# Side-chain swaps in a nanobody against a probable Fe(2+)-trafficking protein

The target, a probable Fe(2+)-trafficking protein from Chloroflexota: MTRETKTITVVQCVKLGQELPALDRPPFPGPLGQRIYDEISKYAYSQWQDQARLLINHYGLNMADPRSQEFLFEQMEAFLFDEGSGAAVAGAPVAGGKGGPARK

The starting binder, a nanobody (VHH): QLQLVESGGGLVQAGGSLRLSCTASGFSLIMGWFRQGPGKEREFVASIFTSSSTGMYADSVKGRFTISRDNAKNTLYLQMNSLKSEDTAVYYCAAYTFNPLGSLEFDEYWGKGTRVTVSS

In silico complex, binder last:
């Protein structure tokens, strides 16, 4: 067998800061699912899934409970996109310093 | 398991308005509206997260459609204003939740749709 060249789609992974293999498909339809597909590598998404399993075990999350679902979803978004990352750590400014305060 | 029931579709003249509703049988993380026009693929219209008051919209409907939800009633709304003939479609409510039993993939749920016809 000659192993034909395999076309591997890559993304500039915003979580890991380098070009890495993309997911096979968006994890769910819609703009956020598409954003994950466009900006998050397969490797980073796998790291999130590992982290999610730890969170479920650590906090004893019941995934039938809406609060557990919301918590895990918030953790996913924060983990993947680093929004306010570390900002929830004690002492860190958590200001929703969203976007571009005018720094002149 | 999660059931979604749409209502509010109908016939309306161009420039008019309609409000669609979707009642869910339980919680979901993300709800949204999709539509399928005659001979077209299903396309995204708008979505909203459980914890957000701000929706996300397809470019074709920005400024004309407003998505909102009433979490106490598990009900999703789509206010459609300034309707155009190209808005004619079956509108589907969709909802997404984590599937914690598998690979942490998302489960996807759909309603049966409600028909909107915009006449010129």
């Amino acid at each position: 067998m000659t192993r034909e060249t395999k076309t591997i789609t890559v993304v500039q992974c915003v979580k890991l800061g380098q070009e890495l293999p993309a997911l096979d498909r968006p994890p769910f339809p819609g703009p956020l699912g598409q954003r994950i597909y466009d900006e998050i590598s397969k490797y980073a998404y796998s790291q999130w899934q590992d982290q999610a399993r730890l969170l479920i075990n650590h906090y004893g999350l019941n995934m039938a409970d809406p609060r557990s679902q919301e918590f895990l979803f918030e953790q996913m978004e924060a983990f993947l996109f680093d929004e306010g990352s570390g900002a929830a750590v004690a002492g860190a400014p958590v200001a929703g310093g969203k976007g571009g305060p005018a720094r002149k | 398991q999660l059931q979604l029931v749409e209502s509010g579709g109908g016939l309306v003249q161009a420039g008019g308005s309609l409000r669609l509703s979707c009642t869910a049988s339980g919680f979901s993380l993300i709800m949204g509206w999709f539509r399928q026009g005659p001979g077209k693929e299903r396309e995204f219209v708008a979505s909203i997260f459980t914890s957000s008051s701000t929706g996300m919209y397809a470019d074709s409907v920005k400024g004309r459609f407003t998505i909102s939800r009433d979490n106490a009633k598990n009900t999703l709304y789509l206010q459609m204003n300034s309707l155009k003939s190209e808005d004619t479609a079956v509108y589907y409510c969709a909802a997404y939740t984590f599937n914690p039993l598998g690979s942490l993939e998302f489960d996807e749920y759909w309603g049966k749709g409600t028909r909107v016809t915009v006449s010129s």

Residues are numbered sequentially along each chain, not by an antibody scheme. Every structure here, and every gain, loss or tie, was computed rather than measured.

The site on the target combined a loop carrying Phe28, Pro29 and Gly30 with several helical stretches. One began at Pro31, another presented Tyr45, Trp48, Gln49 and Arg53, and a third ran from Pro66 through Gln69 and Phe73 to Met76. The nanobody met this surface with its three binding loops, CDR1 to CDR3, and part of its framework. Each design was built on and compared with the parent sequence, meaning the best one up to that point.

## Design 1: F27N, Y96V, F98H and S103Q

Together, F27N, Y96V, F98H and S103Q scored below the parent sequence and were dropped. Three of the swaps replaced large rings: binder Phe27 had rested on target Pro66 and Gln69, Tyr96 on target Phe28 and Pro29, and Phe98 on a patch including target Leu72, Phe73 and Met76. Losing that nonpolar surface probably hurt, but the variant could not be placed reliably, and no single swap could be blamed.

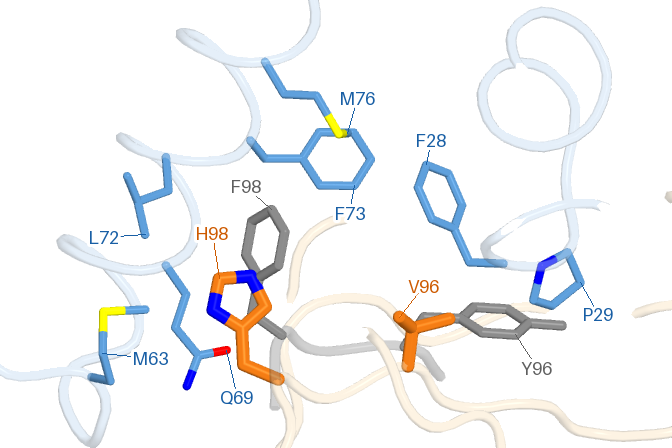
F98H and Y96V near target Phe28, Pro29, Gln69 and Phe73, with old side chains in gray, new ones in orange and target residues in blue. Only one of the repeated predictions is pictured each time, with dashes for its possible hydrogen bonds; the text goes by what most predictions agree on, which may be fewer bonds.

## Design 2: T50A

T50A was predicted to be harmless, though no improvement, and was not kept. In CDR2, both threonine and alanine only grazed target Glu70, so trimming the side chain apparently gave up little.

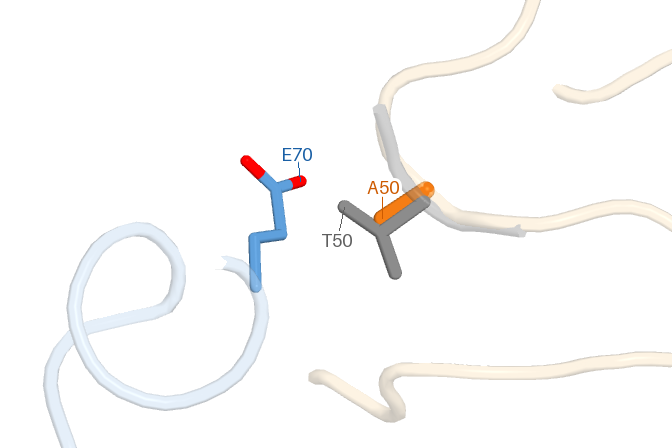
T50A beside target Glu70, with the old binder laid onto the new pose.

## Design 3: F49V, S51V, Y96K and L104Y

With F49V, S51V, Y96K and L104Y, the nanobody was far less likely to bind, by the model, and the parent sequence stayed. Binder Phe49 had leaned on target Phe73, and binder Leu104 on target Gln49, Ala52 and Arg53, while binder Ser51 had no stable partner. Putting a charged lysine where a ring had covered target Phe28 and Pro29 may have been costly, but no dependable pose emerged to show it.

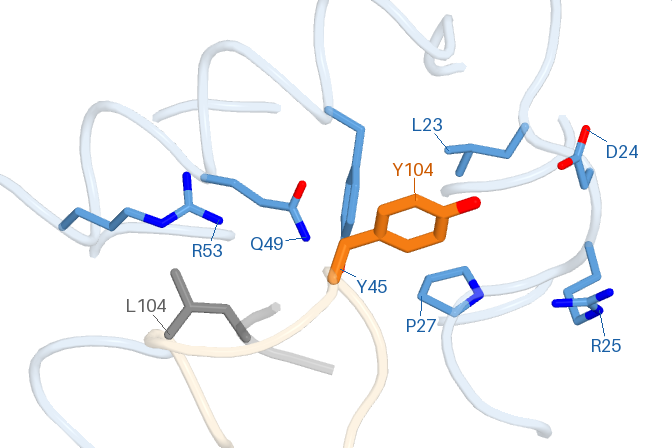
L104Y laid onto the earlier design's pose, with target residues including Tyr45, Gln49 and Arg53.

## Design 4: S103D

S103D came out about level in the prediction and was left behind. This CDR3 position hydrogen-bonded to target Gln49 through the backbone, which aspartate could do as readily as serine. An added backbone bond from binder Gly102 to target Arg53 brought no evident benefit.

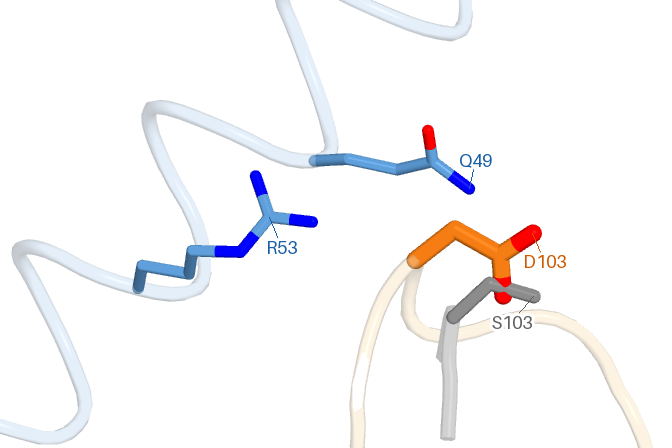
S103D with target Gln49 and Arg53.

## Design 5: F49Y, T50Y, L104G and E105D

The combination of F49Y, T50Y, L104G and E105D scored far above the parent sequence and replaced it. In CDR2, Tyr49 preserved the ring contact with target Phe73, while the larger Tyr50 settled against target Pro66 and Glu70. In CDR3, Gly104 traded leucine's packing for a backbone hydrogen bond to target Gln49, and Asp105 bonded to target Tyr45, whereas glutamate had found no lasting partner.

Added aromatic surface and a more flexible loop could both have helped, but the four swaps were not tested apart.

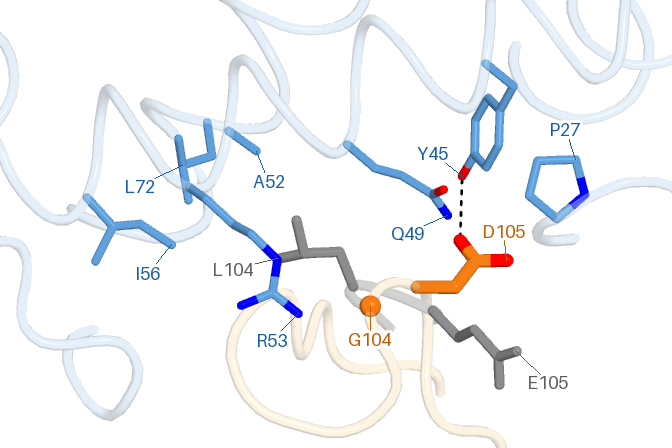
L104G and E105D among target residues including Tyr45, Gln49, Ala52 and Arg53.

## Design 6: I30M, S47Y, Y96F and T97A

I30M, S47Y, Y96F and T97A came out far behind the new parent sequence in the prediction and were discarded. Binder Ile30 had touched target Phe28 and Phe73, and binder Tyr96 target Phe28 and Pro29; their replacements reached only Pro29. Binder Tyr47 gained contact with target Gly30 and Pro31, and position 97 remained marginal. Uncovering target Phe28 was a plausible cause of the group's loss.

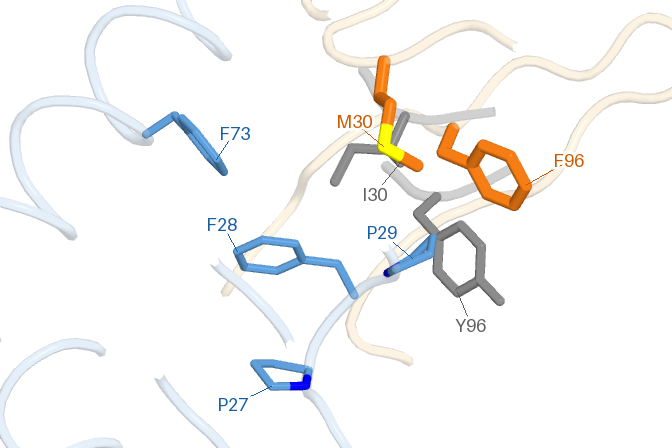
I30M and Y96F with target Pro27, Phe28, Pro29 and Phe73.

## Design 7: G55T

G55T was predicted to be harmful and was not adopted. Glycine at this CDR2 position had no steady partner, and threonine only brushed target Pro31. Nearby, binder Tyr49 gained a hydrogen bond to the backbone of target Leu32 and binder Thr54 met Pro31, but framework Phe34 lost target Pro29. That loss may have outweighed the gains.

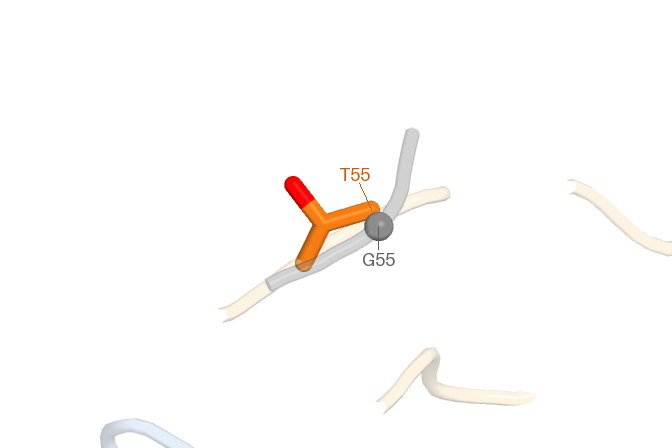
G55T, with no target residue near enough to be drawn.

## Design 8: F106N

F106N scored far below the parent sequence, so phenylalanine stayed. Its ring had reached from CDR3 to target Phe28, Phe73 and Met76, bridging the loop and a helix. The small, polar asparagine held none of these contacts, which suggested that this greasy cluster needed a large hydrophobic partner.

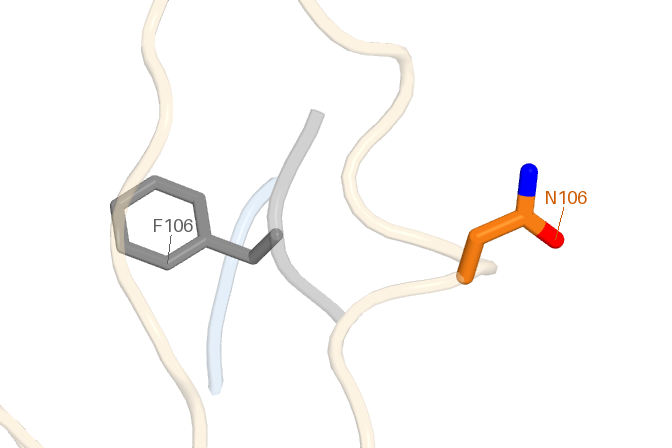
F106N, with the old binder laid onto the new pose and no target residue close enough to draw.

## Design 9: F27T, Y49V, Y50V and D105L

By the model, F27T, Y49V, Y50V and D105L made binding much less likely, and none was retained. Binder Thr27 kept target Pro66 but lost Gln69, and neither CDR2 valine engaged the target. Binder Leu105 still touched target Tyr45, without aspartate's hydrogen bond. The short, branched side chains seemed unable to reach as far as the rings, although each swap's share was unknown.

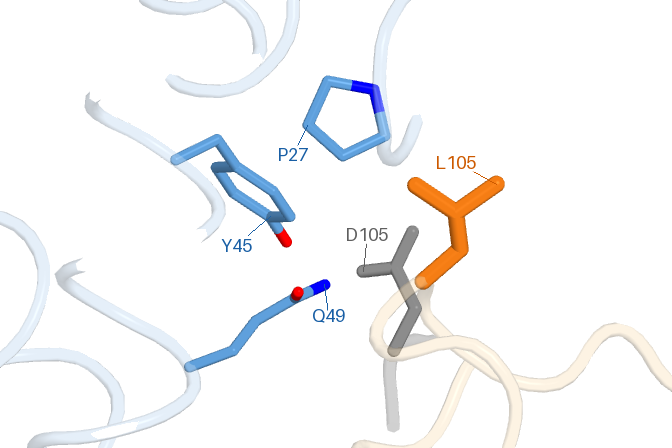
D105L with target Pro27, Tyr45 and Gln49.

## Design 10: Y96D

Y96D was far inferior by the score and was rejected. Tyrosine had lain against target Phe28 and Pro29, which aspartate hardly reached, and binder Leu29 also lost target Gln69. A short, charged side chain was probably a poor match for those nonpolar rings, in keeping with the losses in earlier designs that replaced binder Tyr96.

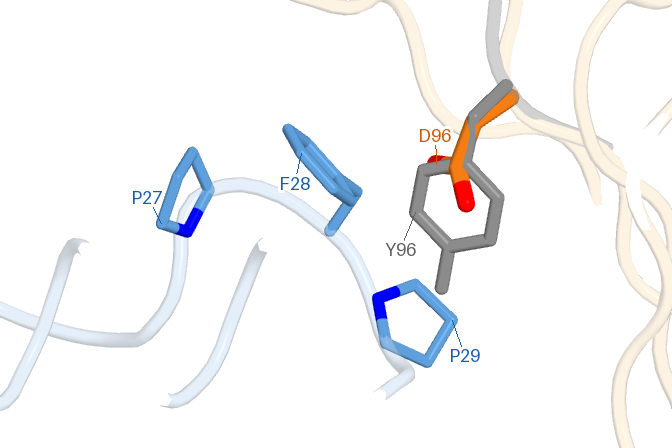
Y96D beside target Pro27, Phe28 and Pro29.

## Design 11: F106T

F106T was predicted to be very harmful, leaving the parent sequence in place. Threonine gave up target Phe28, Phe73 and Met76 and merely skimmed Pro29. The whole binder shifted, with its Ile30 leaving target Phe28 and its Phe34 and Phe44 leaving target Pro29. Taken with F106N, this pointed to the ring as an anchor.

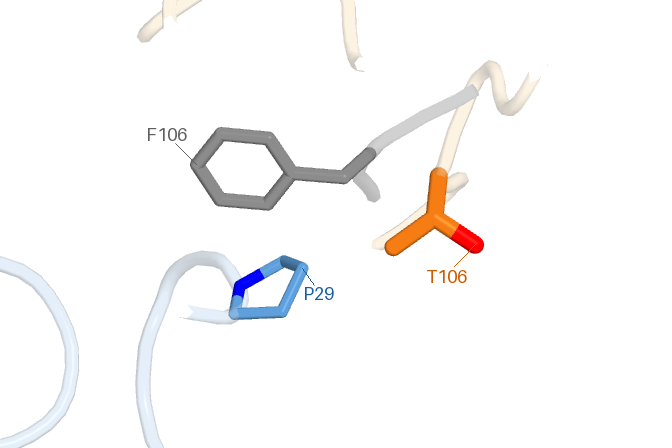
F106T near target Pro29, with the old binder laid onto the new pose.

## Design 12: L29Y, F98H, G102A and F106Q

The design carrying L29Y, F98H, G102A and F106Q fell far behind in the prediction and was set aside. Binder Tyr29 kept leucine's partners, binder His98 hydrogen-bonded to target Trp48, and binder Ala102 lost a faint contact with target Arg53. Gln106, like the other polar replacements there, abandoned target Phe28, Phe73 and Met76. That alone might have sufficed, but the other swaps could also have contributed.

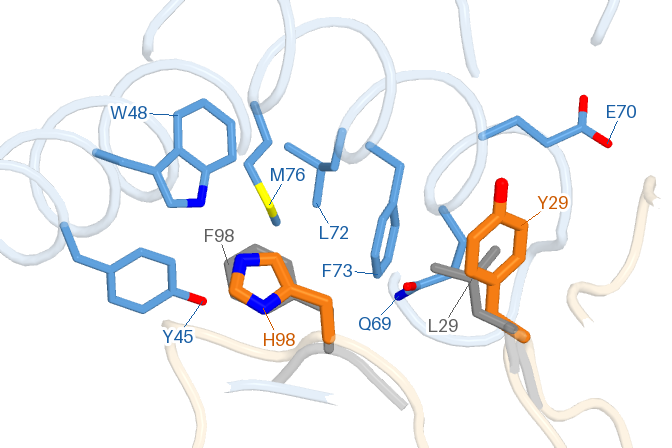
F98H and L29Y with target residues including Trp48, Gln69, Glu70 and Phe73.

## Design 13: L101F

L101F scored far below the parent sequence and was not carried forward. Leucine in CDR3 had contacted target Ile56, and phenylalanine kept that contact while adding target Arg53. The contacts did not explain the drop: touching more of the target was no guarantee of a better prediction.

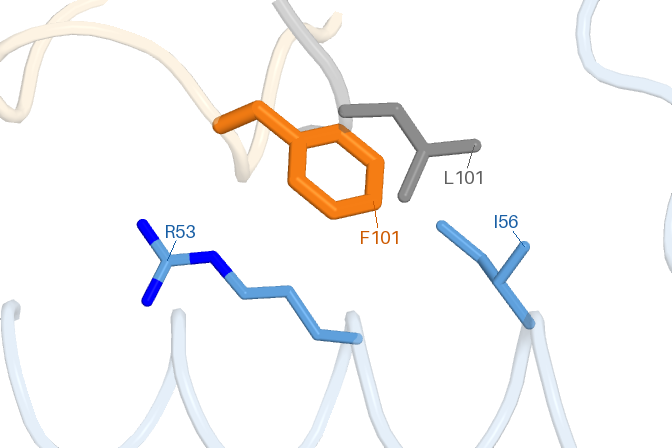
L101F with target Arg53 and Ile56.

## Design 14: P100Y

P100Y was predicted to be helpful and entered the parent sequence. Proline had rested on target Ile56 and made a backbone hydrogen bond to target Arg53, whereas tyrosine only grazed target Met63. Elsewhere, binder Gly104 gained a backbone bond to target Trp48. Because proline restricts the backbone, the benefit may have come from letting CDR3 resettle more than from the new ring.

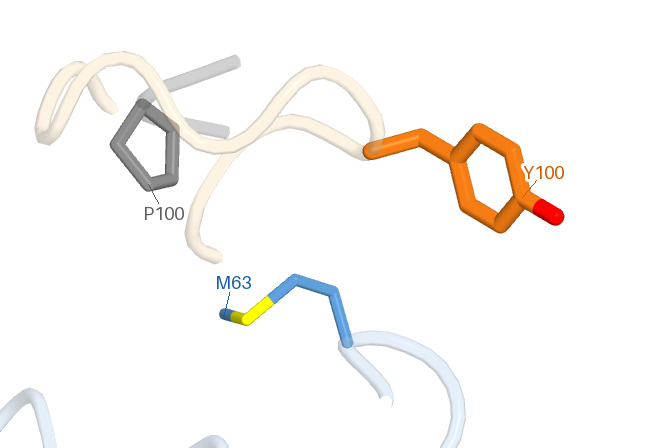
P100Y near target Met63, with the old binder laid onto the new pose.

## Design 15: F98G

F98G was inferior by the score and was dropped. The backbone hydrogen bond to target Gln69 survived, but the ring's packing against target Trp48, Gln69, Leu72, Phe73 and Met76 vanished, as did hydrogen bonds from binder Thr97 and Gly104. Binder Tyr100 picked up target Trp48, Ala52 and Ile56, perhaps cushioning the loss.

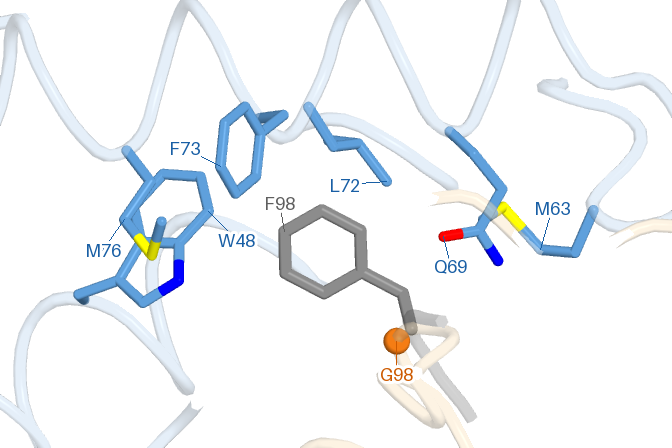
F98G with target Trp48, Met63, Gln69, Leu72, Phe73 and Met76.

## Design 16: L101K

L101K left the nanobody about as likely to bind, by the model, and leucine was retained. In this parent sequence, Leu101 no longer held a steady contact with the target, and lysine made none either. The new charge could presumably remain in water at little cost.

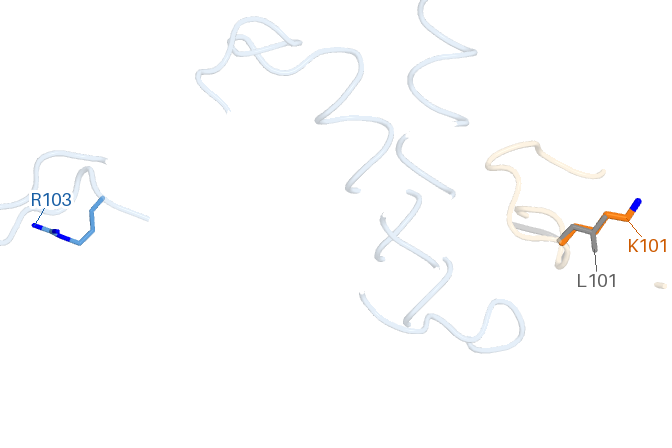
L101K with target Arg103.

## Design 17: G55T

G55T, now made alongside binder Tyr100, came out ahead in the prediction and was kept. Threonine again only brushed target Pro31, where glycine had made no stable contact. This time binder Tyr49 gained packing against target Phe28 and Gly30 and a hydrogen bond to the backbone of target Pro29, while binder Tyr50 lost target Pro66 and binder Gly104 lost its bonds to target Tyr45 and Trp48.

The same swap had scored below its parent sequence in design 7, and the two backgrounds differed only by P100Y. Its effect therefore seemed indirect, depending on how the other loops sat.

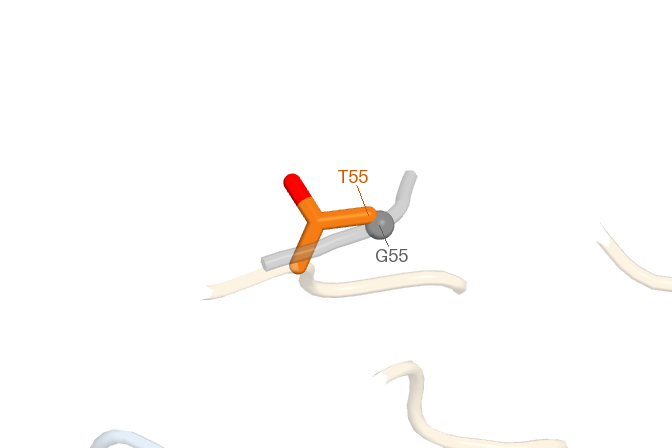
G55T, shown without target residues because none lay close enough.

## Design 18: F27G

F27G was predicted to be strongly harmful and was rejected. Removing this CDR1 ring erased its contacts with target Pro66 and Gln69. Binder Tyr50 regained Pro66, but binder Tyr49 lost its new hold on target Phe28, Pro29 and Gly30, suggesting that the ring also helped position the binder across the site.

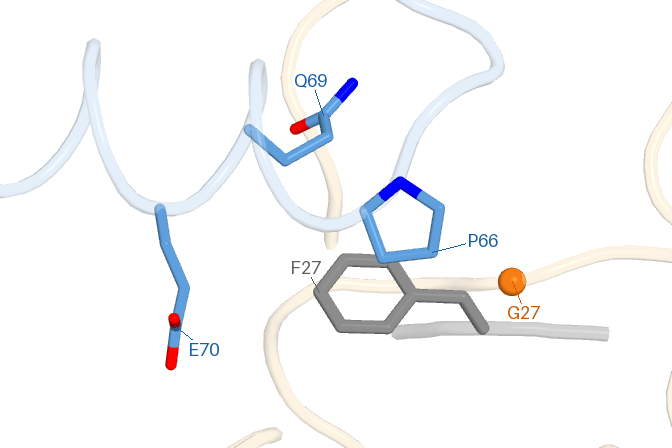
F27G with target Pro66, Gln69 and Glu70.

## The highest-ranked sequence

Design 17 was the best overall and scored far above the start, with a confidently predicted interface. It carried F49Y, T50Y, G55T, P100Y, L104G and E105D.

Its sequence: QLQLVESGGGLVQAGGSLRLSCTASGFSLIMGWFRQGPGKEREFVASIYYSSSTTMYADSVKGRFTISRDNAKNTLYLQMNSLKSEDTAVYYCAAYTFNYLGSGDFDEYWGKGTRVTVSS

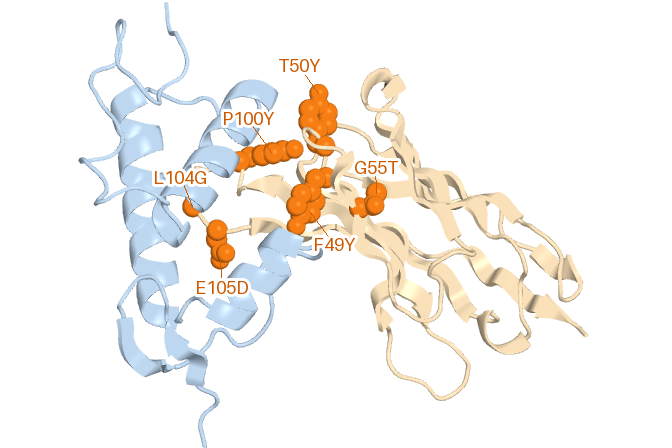
The whole final complex, with the target in pale blue, the binder in pale orange and side chains that differ from the start as orange spheres.

## What this target wants from a binder

The predictions favored aromatic cover for the target's nonpolar surface. Single swaps supported binder Phe106 against target Phe28, Phe73 and Met76, binder Tyr96 against target Phe28 and Pro29, and binder Phe27 against target Pro66 and Gln69. Binder Phe98, spanning target Trp48 and the Phe73 helix, also mattered, though removing it cost less.

Around that core, the predictions favored binder Tyr49, Tyr50, Gly104 and Asp105 as a group, combining rings in CDR2 with small residues able to hydrogen-bond in CDR3. They preferred tyrosine to proline at binder position 100, and threonine at 55 only once that tyrosine was present. T50A, S103D and L101K were tolerated in the backgrounds tested.

The main thing to avoid was replacing the core rings with small, polar or charged side chains. Extra bulk was not automatically useful either, as the large predicted loss for L101F showed.